An exposed tryptophan on a loop is the most distinctive feature of this site on the ubiquinone/menaquinone biosynthesis C-methyltransferase UbiE, from the PVC group. The binder is a nanobody, whose three CDR loops and some framework residues meet the target. The structures and the binding effects are both computed, by generating model interfaces and scoring them; nothing here is measured. Residues are numbered sequentially along each chain shown.

Target, UbiE: MTPLPHPDPRTPFFDSIADAWDGWHDLPALEAKLAELFERFGVQPDEHVVDVGCGTGNLTLALLARLGSRGRVTALDISPSMLARAALKTTDTRVSWHEASADRLPLPDATCDRILCFSAWPHFDRPDNVVVEFNRALRPGGFAHILHLIAKEKVNRIHGAAHPSVHADRLPPVGEVAALFSANGFRVIETEDNASRYLLSARKEPAT
Starting nanobody: EVQLVESGGGLVQAGGSLRLSCVASGITSPLEGVAWYRQPPGNERDWVATILNKNTYYADSVKGRFTVSRDNAKNTLYLQMNSLEPEDTATYYCWDLFRDIWGQGTLVTVSS

Here is the predicted structure of the unmutated complex.
Amino acid sequence: MTPLPHPDPRTPFFDSIADAWDGWHDLPALEAKLAELFERFGVQPDEHVVDVGCGTGNLTLALLARLGSRGRVTALDISPSMLARAALKTTDTRVSWHEASADRLPLPDATCDRILCFSAWPHFDRPDNVVVEFNRALRPGGFAHILHLIAKEKVNRIHGAAHPSVHADRLPPVGEVAALFSANGFRVIETEDNASRYLLSARKEPAT
Amino acid sequence: EVQLVESGGGLVQAGGSLRLSCVASGITSPLEGVAWYRQPPGNERDWVATILNKNTYYADSVKGRFTVSRDNAKNTLYLQMNSLEPEDTATYYCWDLFRDIWGQGTLVTVSS
């Protein structure tokens, strides 16, 4: 695991909740919702998928259940405690776990097929740098998804009531994120910004 | 049906204390993350304090005067308010972060 170049002020908060995180969720229902979305996204069995902000690994486990023997997951988070919890959930050799920032993915240029950012987007201080890094790491024609399974208003209210380090971490209207992706070599395929969820799907445009 | 009911509000002189209660009914699991908010007359609802996992967080305006606690056996959240000032006058609400459920509120009036 490569240490972050600068301490993130959010790490103590995420470390402090890592052992309780899964108990706050209906994990079977979450797995079922994610499986449905993987069908909608067209996730293929042999993909190399990156899980950005993987937390305790719930998205990664759902991905591993869908991927075939040639599929792979690169999972990253800034929280060592979250990663420790995630790594205890599986011995599957198709996943690698990384302590890393979203703006410096542990991958060469044009390597992965898909990037998913589940419940992590508002925590990025420089989302412009993150989108540039997603574009770098994706193969041409690859996909990126930003996903939350609750309304942005609820996300923002939870952050406003949590540790002060996340009080300013707000999920913006999805159109702002879509504009950021479009400006950085992506074609936005789909957005949702409603009472049930927040979703952006984008495809890396081929080089011209 | 999950409900949250606040109680313990009332009239108190400046410098006094009150303890608010928020009782949850209809739950099958403990309150995991709960917060107090307050709405001063004619103003927006402001965050006061939160208990989440093993940690508590407080707004700067109440830090050192208010204490949030939880009694899981009674499904009850408490807000102990000490050294009350007139600016603490508000309707106080409890909120369950994960179920996204609010109580109806309890009025606290602090007189000089």

The tryptophan is W24 of the target. Around it lie F13, S16, D19 and A20, then a small, nonpolar patch at A161 and A162, and a helix carrying the basic residues K154 and R157 beside I158. In the starting model, the binder's E32, L52, N53 and F98 all touch W24, while its CDR3 also reaches the basic helix. Each design below changes the parent sequence, which is the best-ranked sequence so far; a substitution is carried forward only if its design ranks higher.

The first design carries W95Q in CDR3. In the parent sequence, W95 packs against R157 and I158 of the target. The substitution is predicted to destabilize the complex. Q95 only grazes R157, and the binder's N55 also loses its hydrogen bond to S16. A likely reason is that glutamine offers much less nonpolar surface than tryptophan. W95 stays.

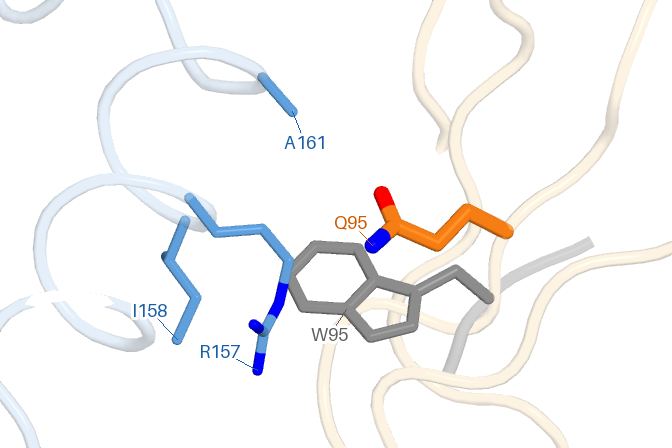
W95Q near target residues R157, I158 and A161, with the old side chain in gray, the new one in orange and the target in blue. Here and below, any dashes link polar atoms that lie close in one sampled model; the text goes by what most predictions agree on, which may be fewer bonds.

The next design combines T50N in CDR2 with L97F in CDR3. The T50 side chain hydrogen-bonds to the backbone of A161 and packs against that residue, while L97 lightly touches K154 and I158. Computed binding goes down sharply, and the model settles on no reliable placement for either new side chain. Asparagine is bulkier than threonine and may fit poorly beside A161, but the pair cannot be separated here. The parent sequence is unchanged.

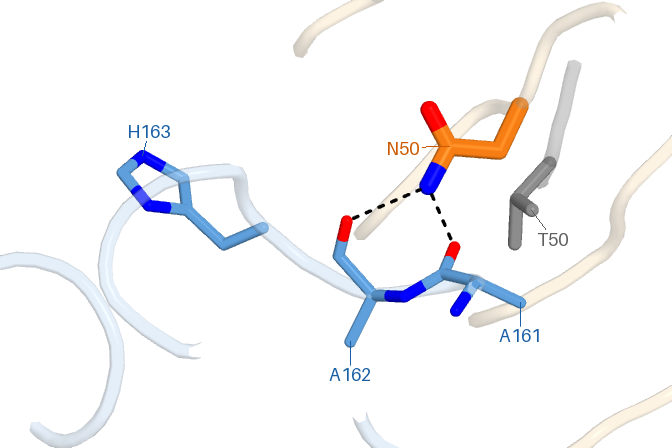
T50N near target residues A161, A162 and H163.

D100E tests a CDR3 acid that packs against K154 and forms a salt bridge with R157. The design ranks far lower than the parent sequence. E100 has no dependable modelled position, so its contacts cannot be read. The negative charge is retained, which suggests that the longer side chain is the problem. D100 is kept.

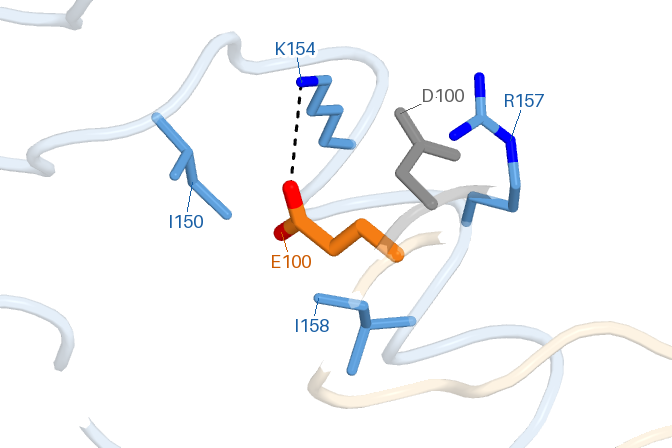
D100E near target residues I150, K154, R157 and I158.

L52V and L97M come together in the following design. L52, in CDR2, packs on F13 and W24; L97 makes only slight contact with K154 and I158. Predicted binding is reduced. V52 still packs on W24 but no longer on F13, and the binder's Y57 loses F13 too, even as M97 packs against I158. Valine's smaller side chain probably covers less of the target, though the cost cannot be assigned to one substitution. Neither is carried forward.

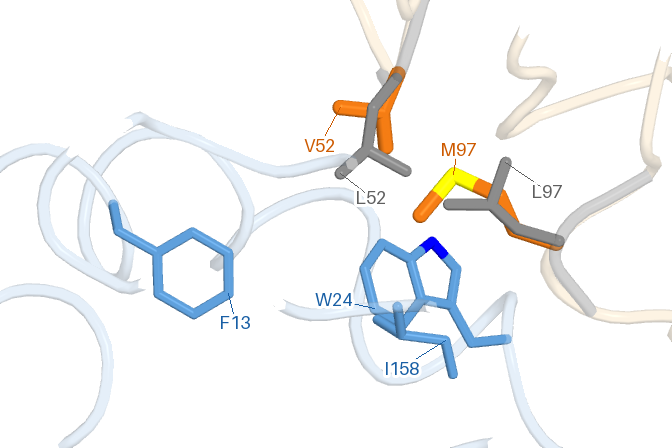
L52V and L97M near target residues F13, W24 and I158.

Y57R is paired with L97F. Y57, in CDR2, packs on F13, A162 and H163, and L97 again has only its light contacts with K154 and I158. The design is predicted to be strongly deleterious. Neither new side chain is placed with confidence. Replacing an aromatic ring with a charged chain in this largely nonpolar pocket is a plausible cause, but the pairing leaves it unproven. The parent sequence stands.

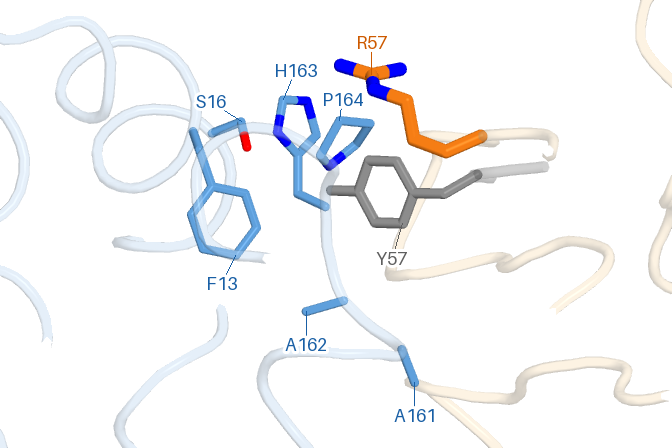
Y57R near target residues F13, S16, A161, A162, H163 and P164.

The next pair is K54W in CDR2 and F98E in CDR3. K54 has no steady contact with the target, whereas F98 packs on W24 and hydrogen-bonds to K154 through its own backbone. The complex is predicted to be greatly destabilized, with both replacements left in uncertain positions. Losing an aromatic partner for W24 may contribute, but K54W is not tested separately. Both positions keep their parent residues.

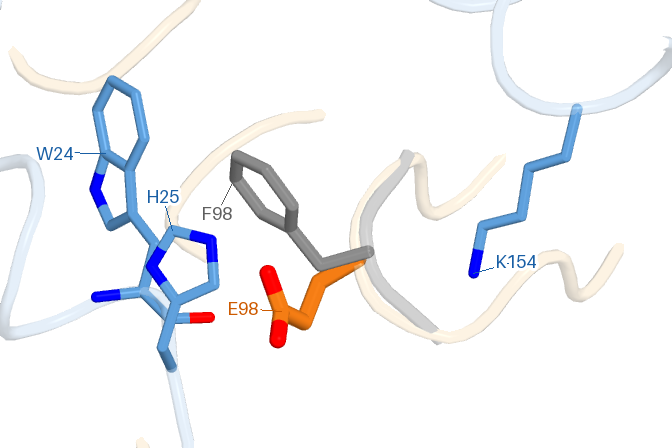
F98E, laid onto the parent pose, near target residues W24, H25 and K154.

N53Y and R99Q are introduced together. The N53 side chain hydrogen-bonds to the backbone of S16 and to D19, and it packs on A20 and W24; R99 barely meets K154. This design ranks higher than its parent. Y53 gives up both hydrogen bonds but packs on D19, A20 and W24, while Q99 makes the same marginal contact with K154 as before. The larger aromatic surface beside W24 may explain the gain, although removing a positive charge near K154 could also help. Both substitutions enter the parent sequence.

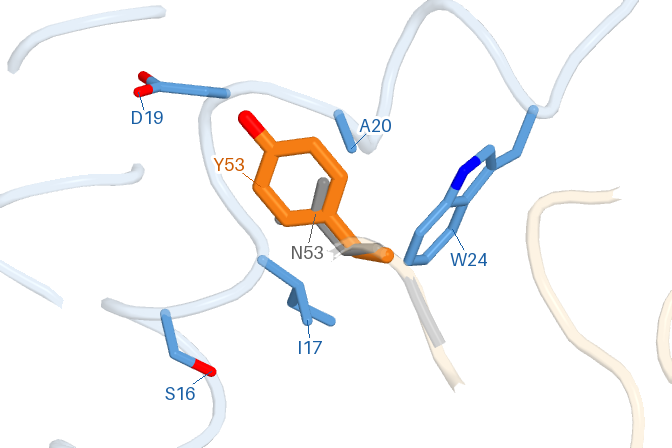
N53Y near target residues S16, I17, D19, A20 and W24.

From this new parent, Y53Q is combined with D100S. Y53 packs on D19, A20 and W24; D100 packs on K154 and holds the salt bridge with R157. Predicted binding is severely reduced, and neither replacement has a trustworthy pose. The design removes an aromatic ring and an acidic charge at once, so either loss could matter. The parent sequence keeps Y53 and D100.

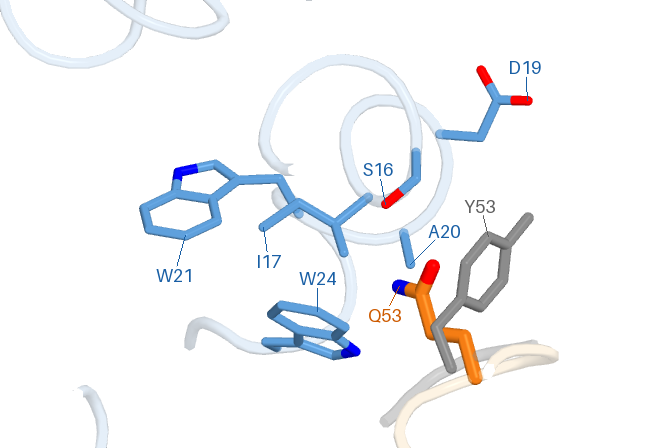
Y53Q, laid onto the parent pose, near target residues S16, I17, D19, A20, W21 and W24.

Y57D and F98S alter two aromatic positions together. Y57 covers F13, A162 and H163, while F98 packs on W24 and makes its backbone hydrogen bond to K154. The design ranks far below the parent sequence. D57 packs only on P164, and S98 merely skims K154. L52 gains contact with A162, but E32 loses its hydrogen bond to W24. The loss of two aromatic surfaces is the simplest explanation, with no way to divide it between them. Neither substitution is retained.

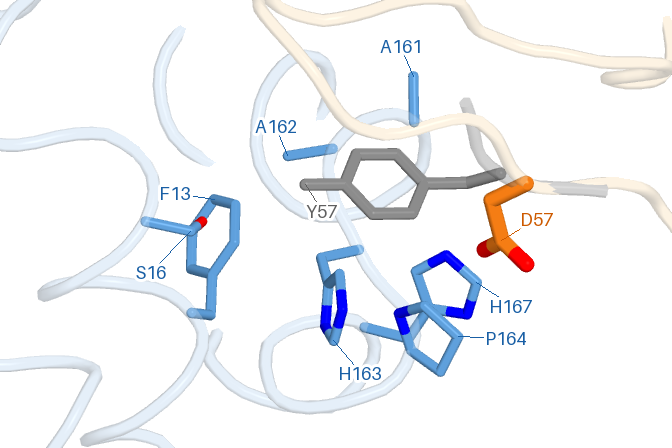
Y57D near target residues F13, S16, A161, A162, H163, P164 and H167.

N55F changes a CDR2 residue that hydrogen-bonds to S16. The substitution is predicted to be roughly neutral. F55 packs on S16 instead, while Y53 loses its packing on D19. New nonpolar contact may offset the lost polar one. With no gain in rank, N55 remains in the parent sequence.

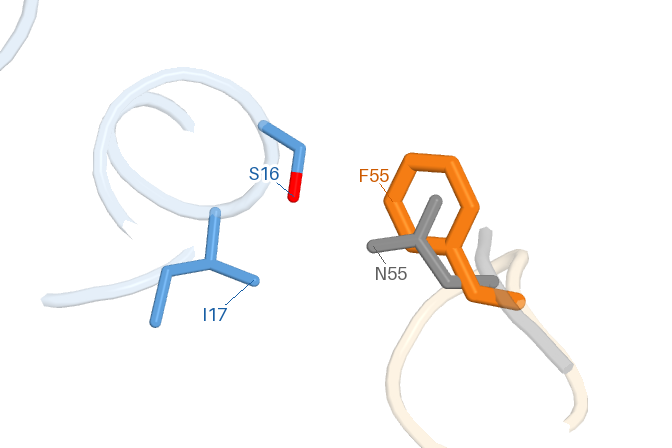
N55F near target residues S16 and I17.

L97I is a change of shape at nearly constant size. L97 lightly touches K154 and I158. Computed binding goes down, even though I97 now packs on I158. The listed contacts therefore do not explain the result; the branched side chain may suit the loop less well. L97 is kept.

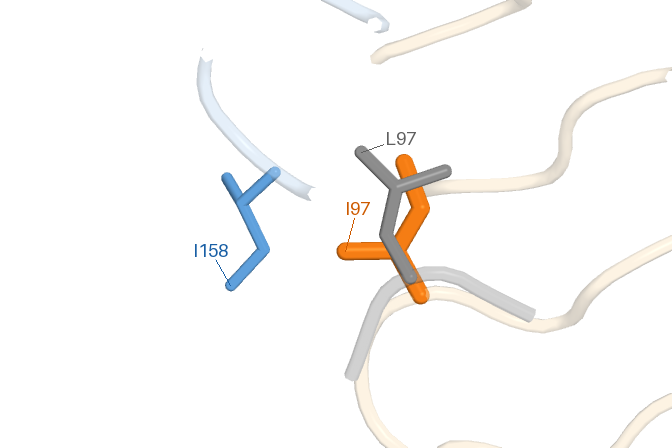
L97I near target residue I158.

L97F now appears alone, replacing the same light contacts with K154 and I158. In this parent it is predicted to be beneficial. F97 packs on both I158 and A161, consistent with a flat aromatic ring covering more of this nonpolar patch than leucine does. F97 joins the parent sequence.

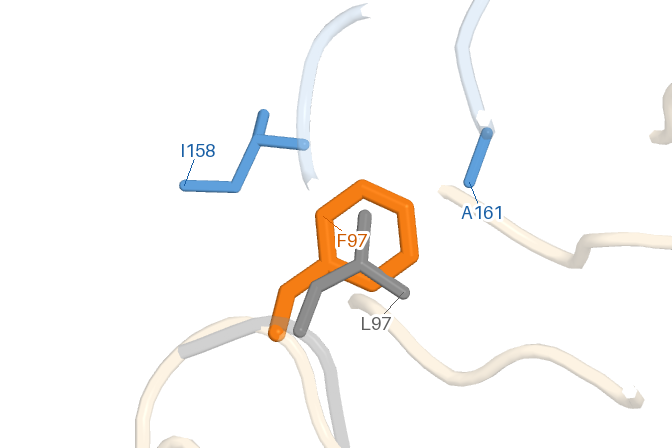
L97F near target residues I158 and A161.

E32R is combined with W95Q. E32, in CDR1, hydrogen-bonds to W24 and packs on it; W95 packs on R157 and I158. The design is predicted to destabilize the complex strongly, and neither new side chain finds a credible position. The changes reverse a charge beside W24 and remove an aromatic ring over the basic helix, so the blame may be shared. Both parent residues stay.

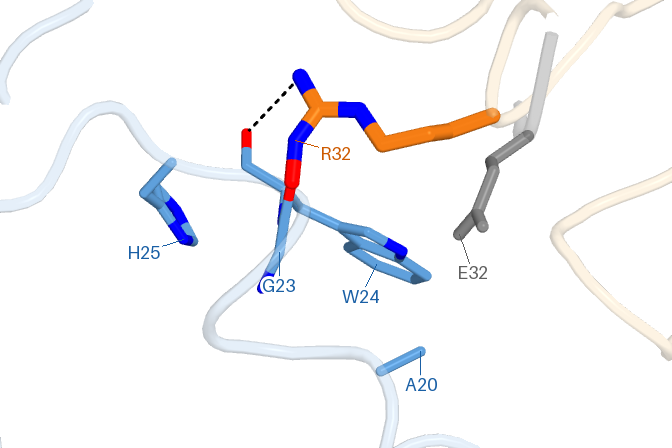
E32R near target residues A20, G23, W24 and H25.

E32R returns with L52K. E32 has the same two interactions with W24, and L52 packs on F13 and W24. This design also ranks far lower, again without a reliable pose for either replacement. Two positive charges replace an acid and a nonpolar side chain around W24, a likely mismatch that cannot be split between the two positions. The parent sequence is unchanged.

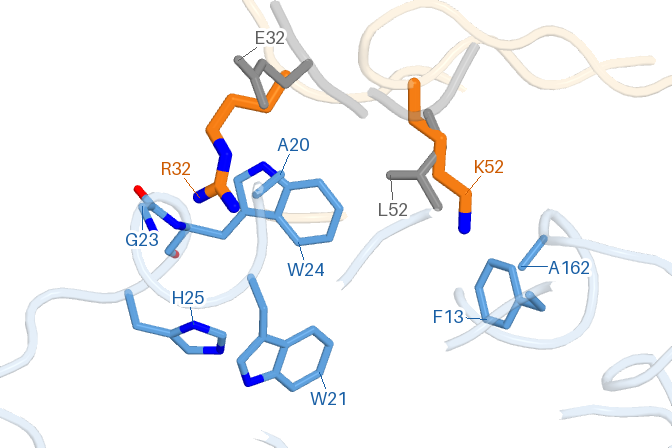
E32R and L52K, laid onto the parent pose, near target residues F13, A20, W21, G23, W24, H25 and A162.

F97W enlarges the aromatic residue that packs on I158 and A161. Predicted binding is essentially unchanged. W97 keeps those contacts and adds A162, so the extra surface brings no clear benefit, perhaps because phenylalanine already covers the useful part of the patch. F97 is retained.

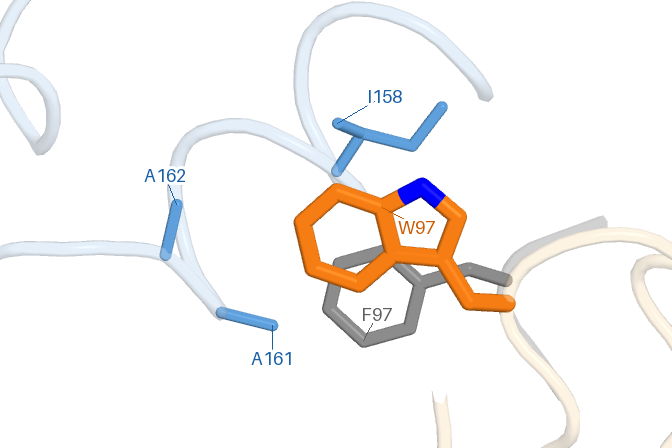
F97W near target residues I158, A161 and A162.

The best design overall therefore carries N53Y, R99Q and L97F. It is predicted to bind far better than the starting nanobody, although its modelled interface is only moderately confident.

Final nanobody: EVQLVESGGGLVQAGGSLRLSCVASGITSPLEGVAWYRQPPGNERDWVATILYKNTYYADSVKGRFTVSRDNAKNTLYLQMNSLEPEDTATYYCWDFFQDIWGQGTLVTVSS

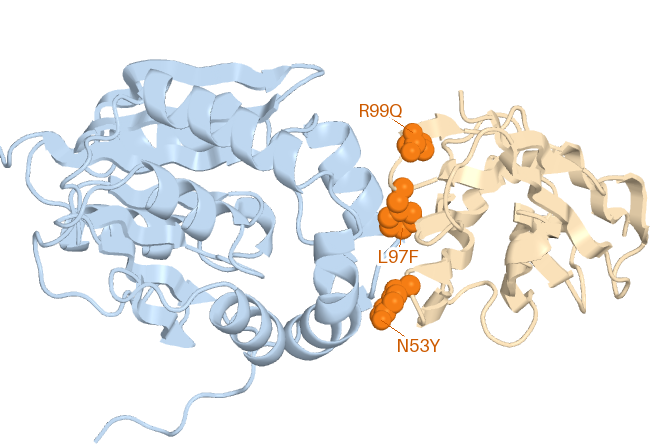
The whole final complex, with the target in pale blue, the binder in pale orange and the side chains that differ from the start as orange spheres.

The predictions favor a binder that surrounds W24 with complementary side chains. At position 53, tyrosine supplies aromatic packing, though its gain arrives together with R99Q. L52 and F98 add nonpolar contact, and E32 adds a hydrogen bond. Replacements at these three positions all accompany lower rank, but always in pairs, so their separate costs remain open.

Over the basic helix, the evidence is clearer: W95 is favored over glutamine, and D100 over glutamate, each tested alone. An acid of the right length appears to matter as well as its charge. Next to it, position 97 favors a flat aromatic side chain, with phenylalanine and tryptophan about equal and isoleucine worse than leucine. T50 and Y57 look worth keeping for their contacts around A161, A162 and F13. L97F helps when tested alone in a later parent, which casts suspicion on T50N and Y57R in the earlier pairs without proving it. Position 55 is more tolerant, accepting either asparagine or phenylalanine.

The substitutions to avoid first are a polar replacement for W95 and a longer acid at D100. Charged replacements at the nonpolar positions 52, 57 and 98, and a reversed charge at position 32, also look unpromising, with the caution that none is tested alone.